Scientist: The target is a DUF1330 domain-containing protein from Pseudoalteromonas: MYEMLVAMEIHNSERYAKYREAMKPILRQYGGGFSNDFHIAETLLTEGQCQANRLFTIYFPDQASMESFFSDAEYVEVKARYFEDSVSGFDILASYTR

The starting nanobody, numbered sequentially, is: QWQLVESGGGLVQAGGSLRLSCTASGFGAYIKEGGWYRQTAGNEREWVAWINSRGTTAYADSVKGRFTISRDNAKNTVYLQMNSLKPEDTAVYYCAAWLRPRGTMRIDNYWGQGTPVTVSS

Structure prediction before any mutation:
């Protein structure tokens, strides 16, 4: 499994929830899913300006599946509609094979 | 400091064309992916078009076949070619983009100030 650990700053929780609802079926079509998903109570240290309030791990069968998912035309539309106006920034803290 | 600067808006008659430009300015950043949104008074901002880092494009149904999004990485610029314009396309058009500062893993979301487009009948 190819997996990424992501810390994210969300400024519109309602719109972001719509993003998750719409993207999950597409993610499953590419064999992906979420293994961990947390609200961050407080950021104590970060190297940047992003004050993350969400932390999650998202996985795929391999890196090629991950790249295909993010280039999928339906996903690009879902992201543009819901993600872009709900998320201020993010960091990919780690990526790894497990 | 990084910012997105939109240009190319204005007044045009129905059936006409406009080309919007969105250029990332600031030291050391480039556009990862970007797109266009529009807003009329009293309404939520709506998505128009998006282009990702690999060149995959997507369009709102209301503009498919009339609008084309493209990018020029050398100029750090995203374009929206708007053809066959209708009065319903009248709005303030906003550019949005994910920028990656050189030498970091960080990706931040930036929005332009908006450029007005008026399509007269």
């Amino acid at each position: 499994m190819y997996e990424m650990l992501v810390a994210m700053e969300i400024h519109n929780s309602e719109r972001y929830a719509k993003y998750r609802e719409a993207m999950k079926p597409i993610l499953r079509q590419y064999g992906g899913g979420f293994s961990n998903d947390f609200h961050i109570a407080e950021t104590l240290l970060t190297e940047g300006q992003c004050q993350a309030n969400r932390l999650f791990t998202i996985y795929f069968p391999d890196q090629a599946s991950m790249e295909s998912f993010f280039s999928d035309a339906e996903y690009v539309e879902v992201k543009a509609r819901y993600f872009e106006d709900s998320v201020s920034g993010f960091d990919i803290l780690a990526s790894y094979t497990r | 400091q990084w910012q997105l600067v939109e240009s190319g808006g204005g007044l045009v008659q129905a059936g006409g064309s406009l080309r919007l430009s969105c250029t990332a300015s600031g030291f050391g950043a480039y556009i990862k992916e970007g797109g266009w949104y529009r807003q009329t008074a009293g309404n939520e901002r709506e998505w128009v078009a998006w282009i990702n880092s690999r060149g995959t494009t997507a369009y709102a149904d209301s503009v498919k076949g009339r609008f084309t999004i493209s990018r020029d990485n050398a100029k750090n610029t995203v374009y929206l070619q708007m053809n066959s314009l209708k009065p319903e396309d009248t709005a303030v058009y906003y550019c949005a983009a994910w920028l990656r500062p050189r030498g970091t893993m960080r990706i931040d979301n930036y929005w332009g100030q908006g450029t007005p487009v008026t399509v007269s009948s």

The structures and binding effects, however plausible, are predicted rather than measured.

The first trial changes the binder's CDR2: Asn52 to Met, Thr56 to Met and Ala58 to Leu. What happens?

Colleague: Predicted binding is reduced. Asn52 and Thr56 originally hydrogen-bond to the target backbone at Phe70 and Ser71, while Ala58 rests against target Val76 and Glu77. The variant has no reliable placement, so lost bonds and crowding are only possible causes.

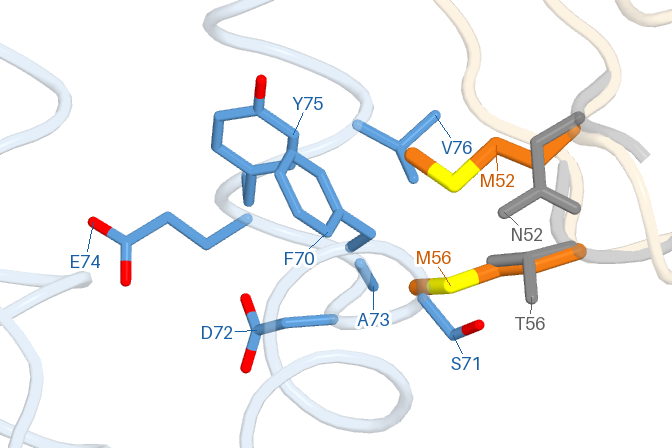
Thr56 to Met and Asn52 to Met, overlaid on the earlier pose near Phe70 and Ser71, with old side chains gray, new ones orange and target residues blue. Here and below, any dashes link polar atoms that lie close in one sampled model; the discussion ignores those that don't recur across predictions.

Scientist: What about Trp98 to Glu with Ile107 to Asp, in CDR3?

Colleague: Predicted affinity is far lower. Trp98 lies against target Phe83, Glu84, Gly89 and Phe90, and Ile107 also meets Phe90. No dependable pose emerges, plausibly because carboxylates suit this aromatic and acidic patch poorly.

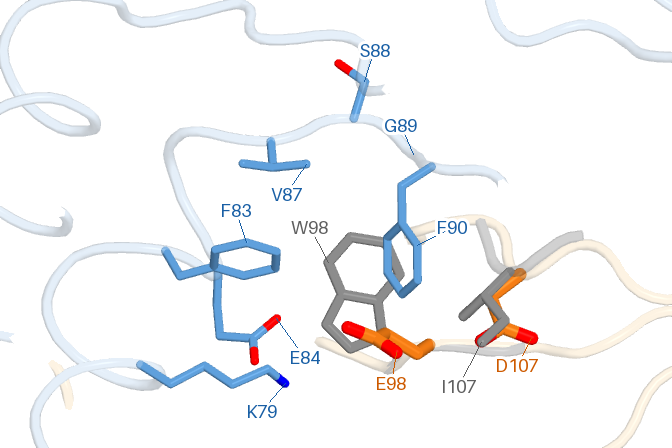
Trp98 to Glu and Ile107 to Asp, overlaid on the earlier pose near target Phe83, Glu84 and Phe90.

Scientist: And Met105 to Arg, also in CDR3?

Colleague: Predicted binding is essentially unchanged, so Met stays. Met105 grazes target Ile92, whereas Arg forms a salt bridge with target Asp91, and binder Arg54 gains contact with target Glu67. These additions bring no evident benefit.

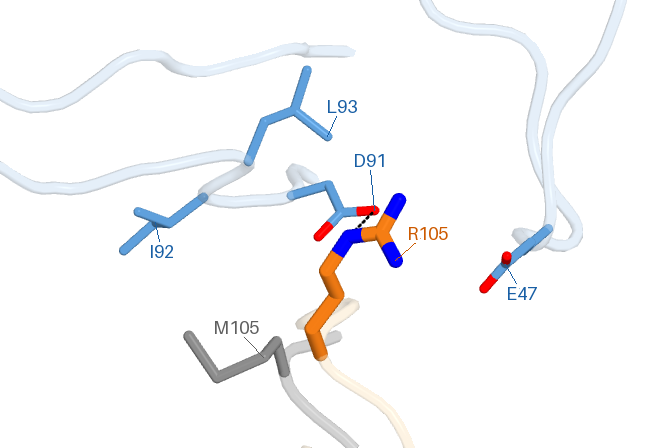
Met105 to Arg beside target Asp91 and Ile92.

Scientist: What does Ala58 to Val do?

Colleague: It gives a better predicted binder and becomes the baseline. Both side chains touch Val76 and Glu77 on a target helix, but valine's extra methyl groups probably fill the space more snugly.

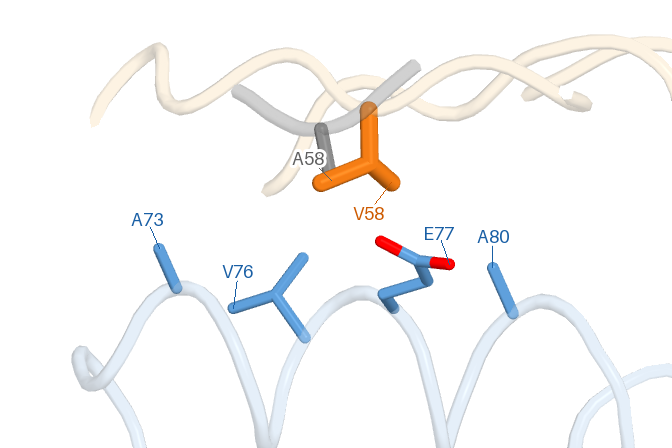
Ala58 to Val beside target Val76 and Glu77.

Scientist: From there, Trp50 to His and Val58 to Trp, both in CDR2?

Colleague: That pair is predicted to bind far worse. In the baseline, Trp50 covers target Ala80 and Glu84; the variant cannot be placed with confidence. Histidine may cover too little, or tryptophan may be too bulky beside target Val76.

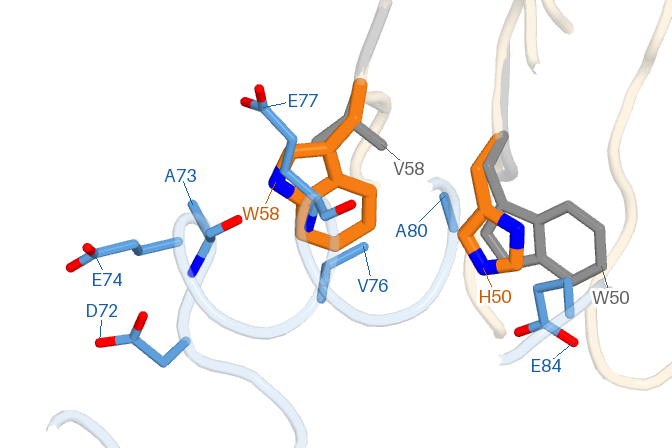
Val58 to Trp and Trp50 to His, overlaid on the earlier pose near target Val76, Ala80 and Glu84.

Scientist: How about Trp98 to Glu alone?

Colleague: Predicted binding is sharply reduced. Trp98 spans target Phe83, Glu84 and Val87 through Phe90, and hydrogen-bonds to Glu84. This mutation alone leaves no credible pose, likely because it removes a broad ring and its hydrogen-bond donor while bringing like charges together.

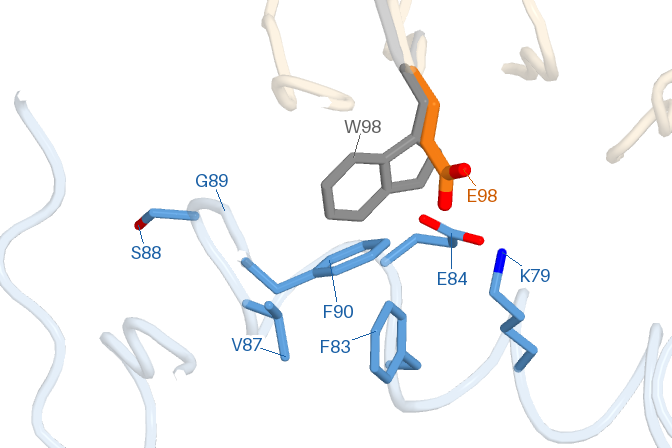
Trp98 to Glu, overlaid on the earlier pose near target Phe83, Glu84 and Phe90.

Scientist: And Trp98 to Glu with Ile107 to Val?

Colleague: Predicted affinity is again far lower. Valine keeps position 107 hydrophobic, where Ile meets target Phe90, but the pose is uncertain, and it apparently cannot compensate for losing Trp98.

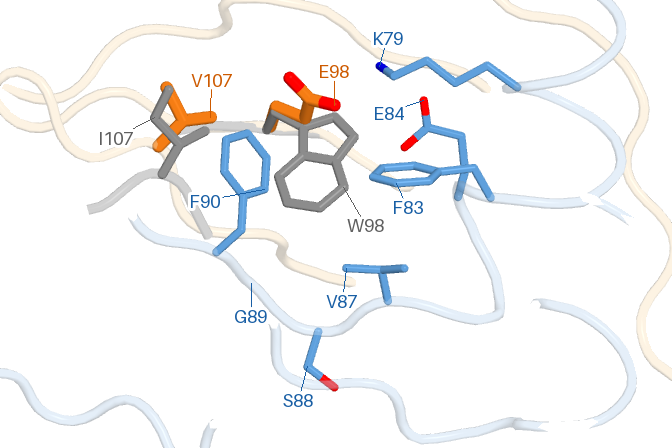
Trp98 to Glu and Ile107 to Val, overlaid on the earlier pose near target Phe83 and Phe90.

Scientist: What follows from Thr56 to Val, Ile107 to Gly and Asn109 to Ser?

Colleague: Predicted binding is improved, and all three join the baseline. Val56 touches target Ser71 and Ala73 as well as Val76. In CDR3, Gly107 gives up packing against target Phe90, and Ser109 loses asparagine's hydrogen bonds to the target backbone at Glu84 and Val87. Yet their backbone bonds to target Phe90 and Ser88 survive, suggesting that strand pairing matters more than these side chains. Binder Asn52 also regains its bond to target Phe70, and binder Arg54 gains a salt bridge with target Glu67. No single mutation can take the credit.

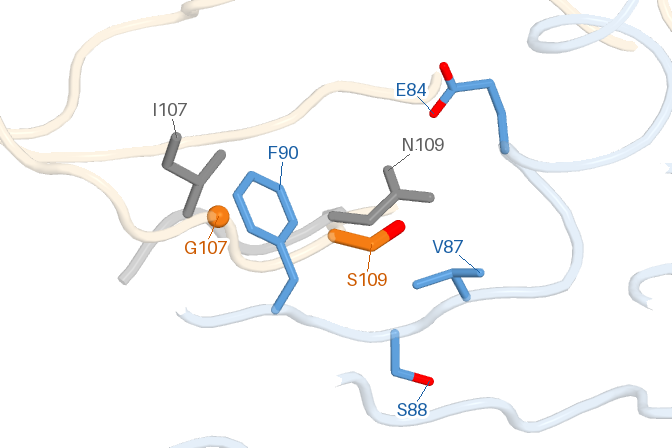
Asn109 to Ser and Ile107 to Gly beside target Ser88 and Phe90.

Scientist: Next, Val58 to Ile, with Arg106 to Tyr and Asp108 to Thr in CDR3?

Colleague: This is a much poorer predicted binder. Tyr106 trades arginine's salt bridge with target Asp91 and bond to the Glu47 backbone for a hydrogen bond to target Gln49. Ile58 keeps only target Val76, position 108 remains marginal, and the bonds just gained by Asn52 and Arg54 disappear. Lost charge pairing may contribute, but the effects are entangled.

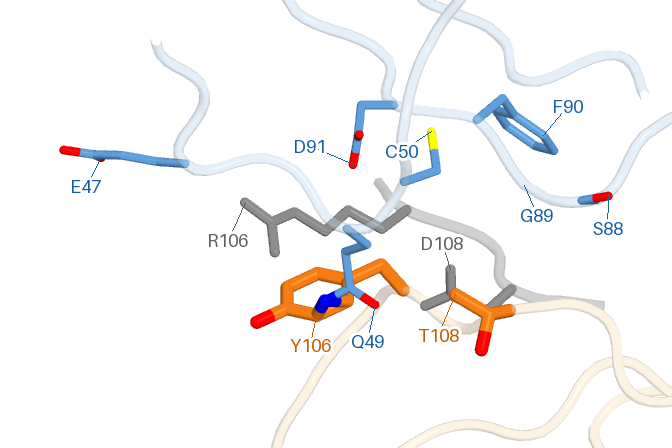
Arg106 to Tyr and Asp108 to Thr beside target Glu47, Gln49 and Asp91.

Scientist: What about Tyr30 to Phe in CDR1, with Trp98 to Glu and Gly107 to Phe?

Colleague: It is far inferior by the score. Tyr30 has no consistent target contact, and Gly107 pairs with target Phe90 through its backbone. The variant lacks a trustworthy pose, which losing Trp98 could explain by itself.

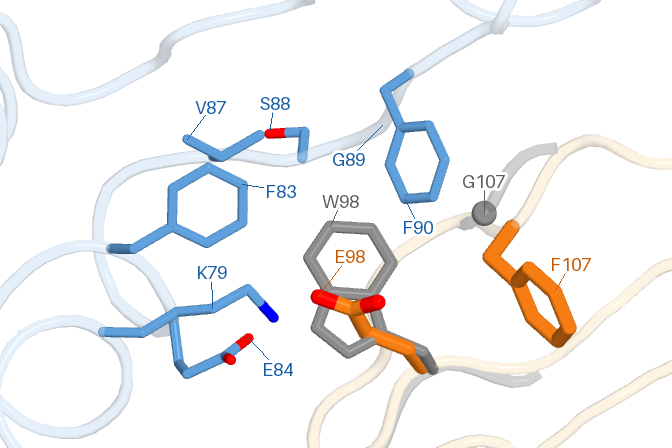
Trp98 to Glu and Gly107 to Phe, overlaid on the earlier pose near target Phe83 and Phe90.

Scientist: How does Met105 to Arg fare on this baseline?

Colleague: Predicted affinity is about the same, and Met stays. Either residue contacts target Ile92 and pairs with its backbone. Arg also reaches target Ala94 and hydrogen-bonds to Ser95, but binder Arg54 and Val56 lose contacts, perhaps offsetting that.

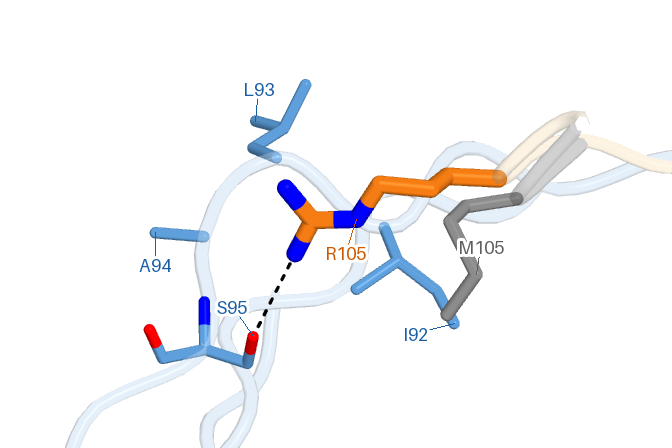
Met105 to Arg beside target Ile92, Ala94 and Ser95.

Scientist: And Glu33 to Asp, in CDR1?

Colleague: Predicted binding is greatly reduced. Both acids form a salt bridge with target Lys79 and sit near the like-charged Glu84, so the local contacts don't explain it. Binder Asn52 and Arg54 lose packing, hinting that the shorter side chain shifts the binder.

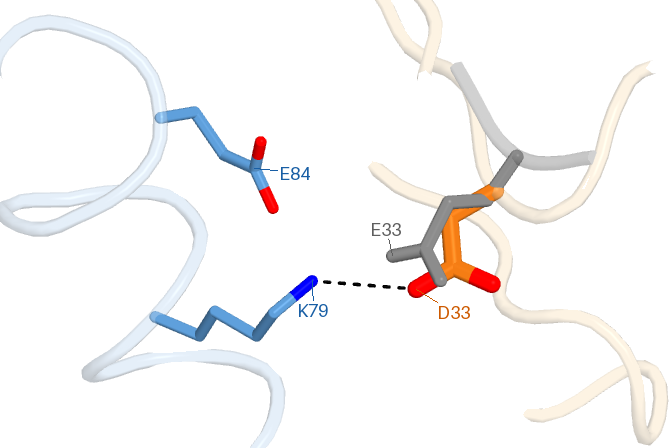
Glu33 to Asp beside target Lys79 and Glu84.

Scientist: What does Arg54 to Lys do in CDR2?

Colleague: It is predicted to bind worse. Arg54 pairs with target Glu67 and lies against Phe70 and Ser71, whereas Lys only brushes Ser71. Binder Asn52 also loses its hydrogen bond. Arginine's longer reach and flat, charged tip may matter in this arrangement.

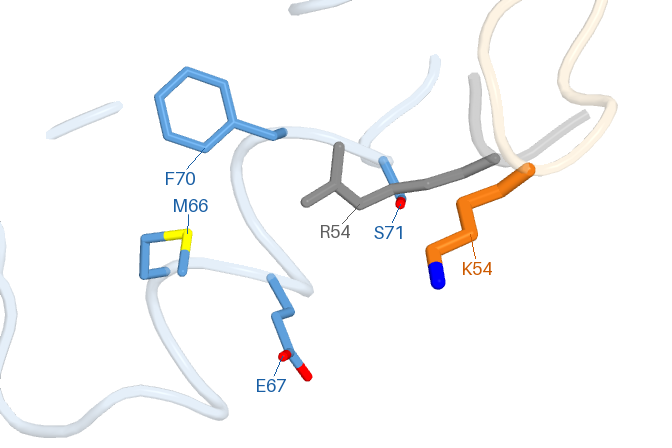
Arg54 to Lys beside target Glu67, Phe70 and Ser71.

Scientist: How about Asn52 to Thr with Asp108 to Tyr?

Colleague: Predicted affinity is higher, making this the baseline. Where Asp108 hardly reaches the target, Tyr lies against the target loop at Gln49 and Cys50 and hydrogen-bonds to the Gln49 backbone. Thr52 keeps target Val76 but lacks the bond to Phe70, and binder Arg54 loses its packing. The new loop contacts may outweigh those losses, though neither mutation is tested alone.

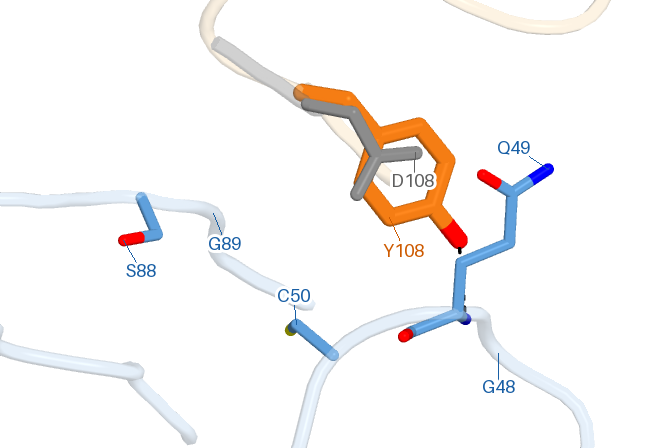
Asp108 to Tyr beside target Gln49 and Cys50.

Scientist: And Arg54 to Lys on this baseline?

Colleague: Predicted binding is effectively unchanged, so Arg stays. Either residue now only skims target Glu67 and Ser71, so there is presumably little left to lose.

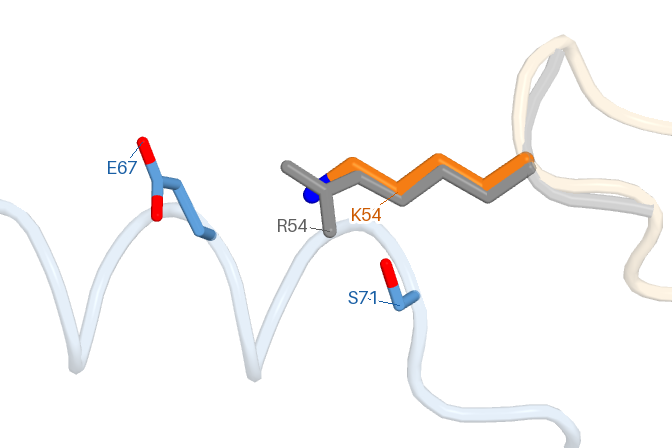
Arg54 to Lys beside target Glu67 and Ser71.

Scientist: What about Lys32 to Asn in CDR1, with Pro101 to Arg and Met105 to Arg in CDR3?

Colleague: They leave the design level by the score and are not kept. Positions 32 and 101 make no lasting target contact before or after. Arg105 adds a hydrogen bond to target Ser95, while binder Tyr108 loses touch with target Cys50.

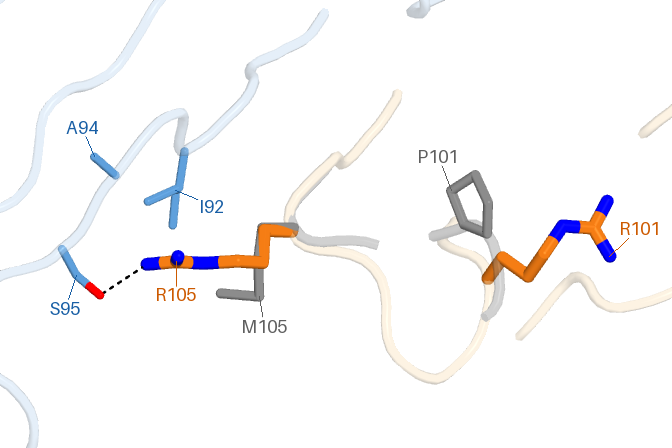
Met105 to Arg and Pro101 to Arg, with target Ile92, Ala94 and Ser95.

Scientist: Which design is best overall?

Colleague: The one carrying Asn52 to Thr, Thr56 to Val, Ala58 to Val, Ile107 to Gly, Asp108 to Tyr and Asn109 to Ser. It is predicted to bind far better than the start, with a confidently modelled interface: QWQLVESGGGLVQAGGSLRLSCTASGFGAYIKEGGWYRQTAGNEREWVAWITSRGVTVYADSVKGRFTISRDNAKNTVYLQMNSLKPEDTAVYYCAAWLRPRGTMRGYSYWGQGTPVTVSS

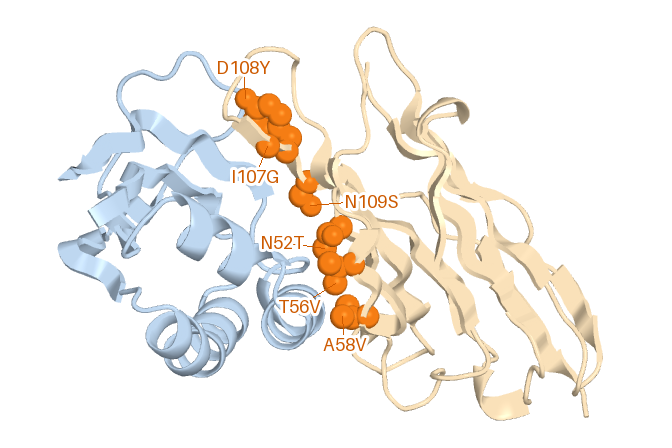
The final complex, with the target pale blue, the binder pale orange and side chains that differ from the start as orange spheres.

Scientist: What does this target want from a binder?

Colleague: The predictions favor tryptophan at binder position 98, against target Phe83 and Phe90, and backbone pairing from binder positions 105, 107 and 109 to target Ile92, Phe90 and Ser88, where the binder side chains have some freedom. They favor compact side chains at 52, 56 and 58 along the target helix, most clearly Val58, and Glu33 opposite target Lys79. Binder Trp50 on the helix, Arg106 by target Glu47 and Asp91, and Tyr108 on the target loop also look useful, though that evidence comes from combined mutations.

The binder's framework contributes too, but is never varied: Tyr37, Trp47 and Trp111 contact the target, while Glu44 and Arg45 pair with target Arg15 and Asp85.

The predictions disfavor glutamate at 98, shortening Glu33 to Asp and, less certainly, anything bulkier than valine at 58.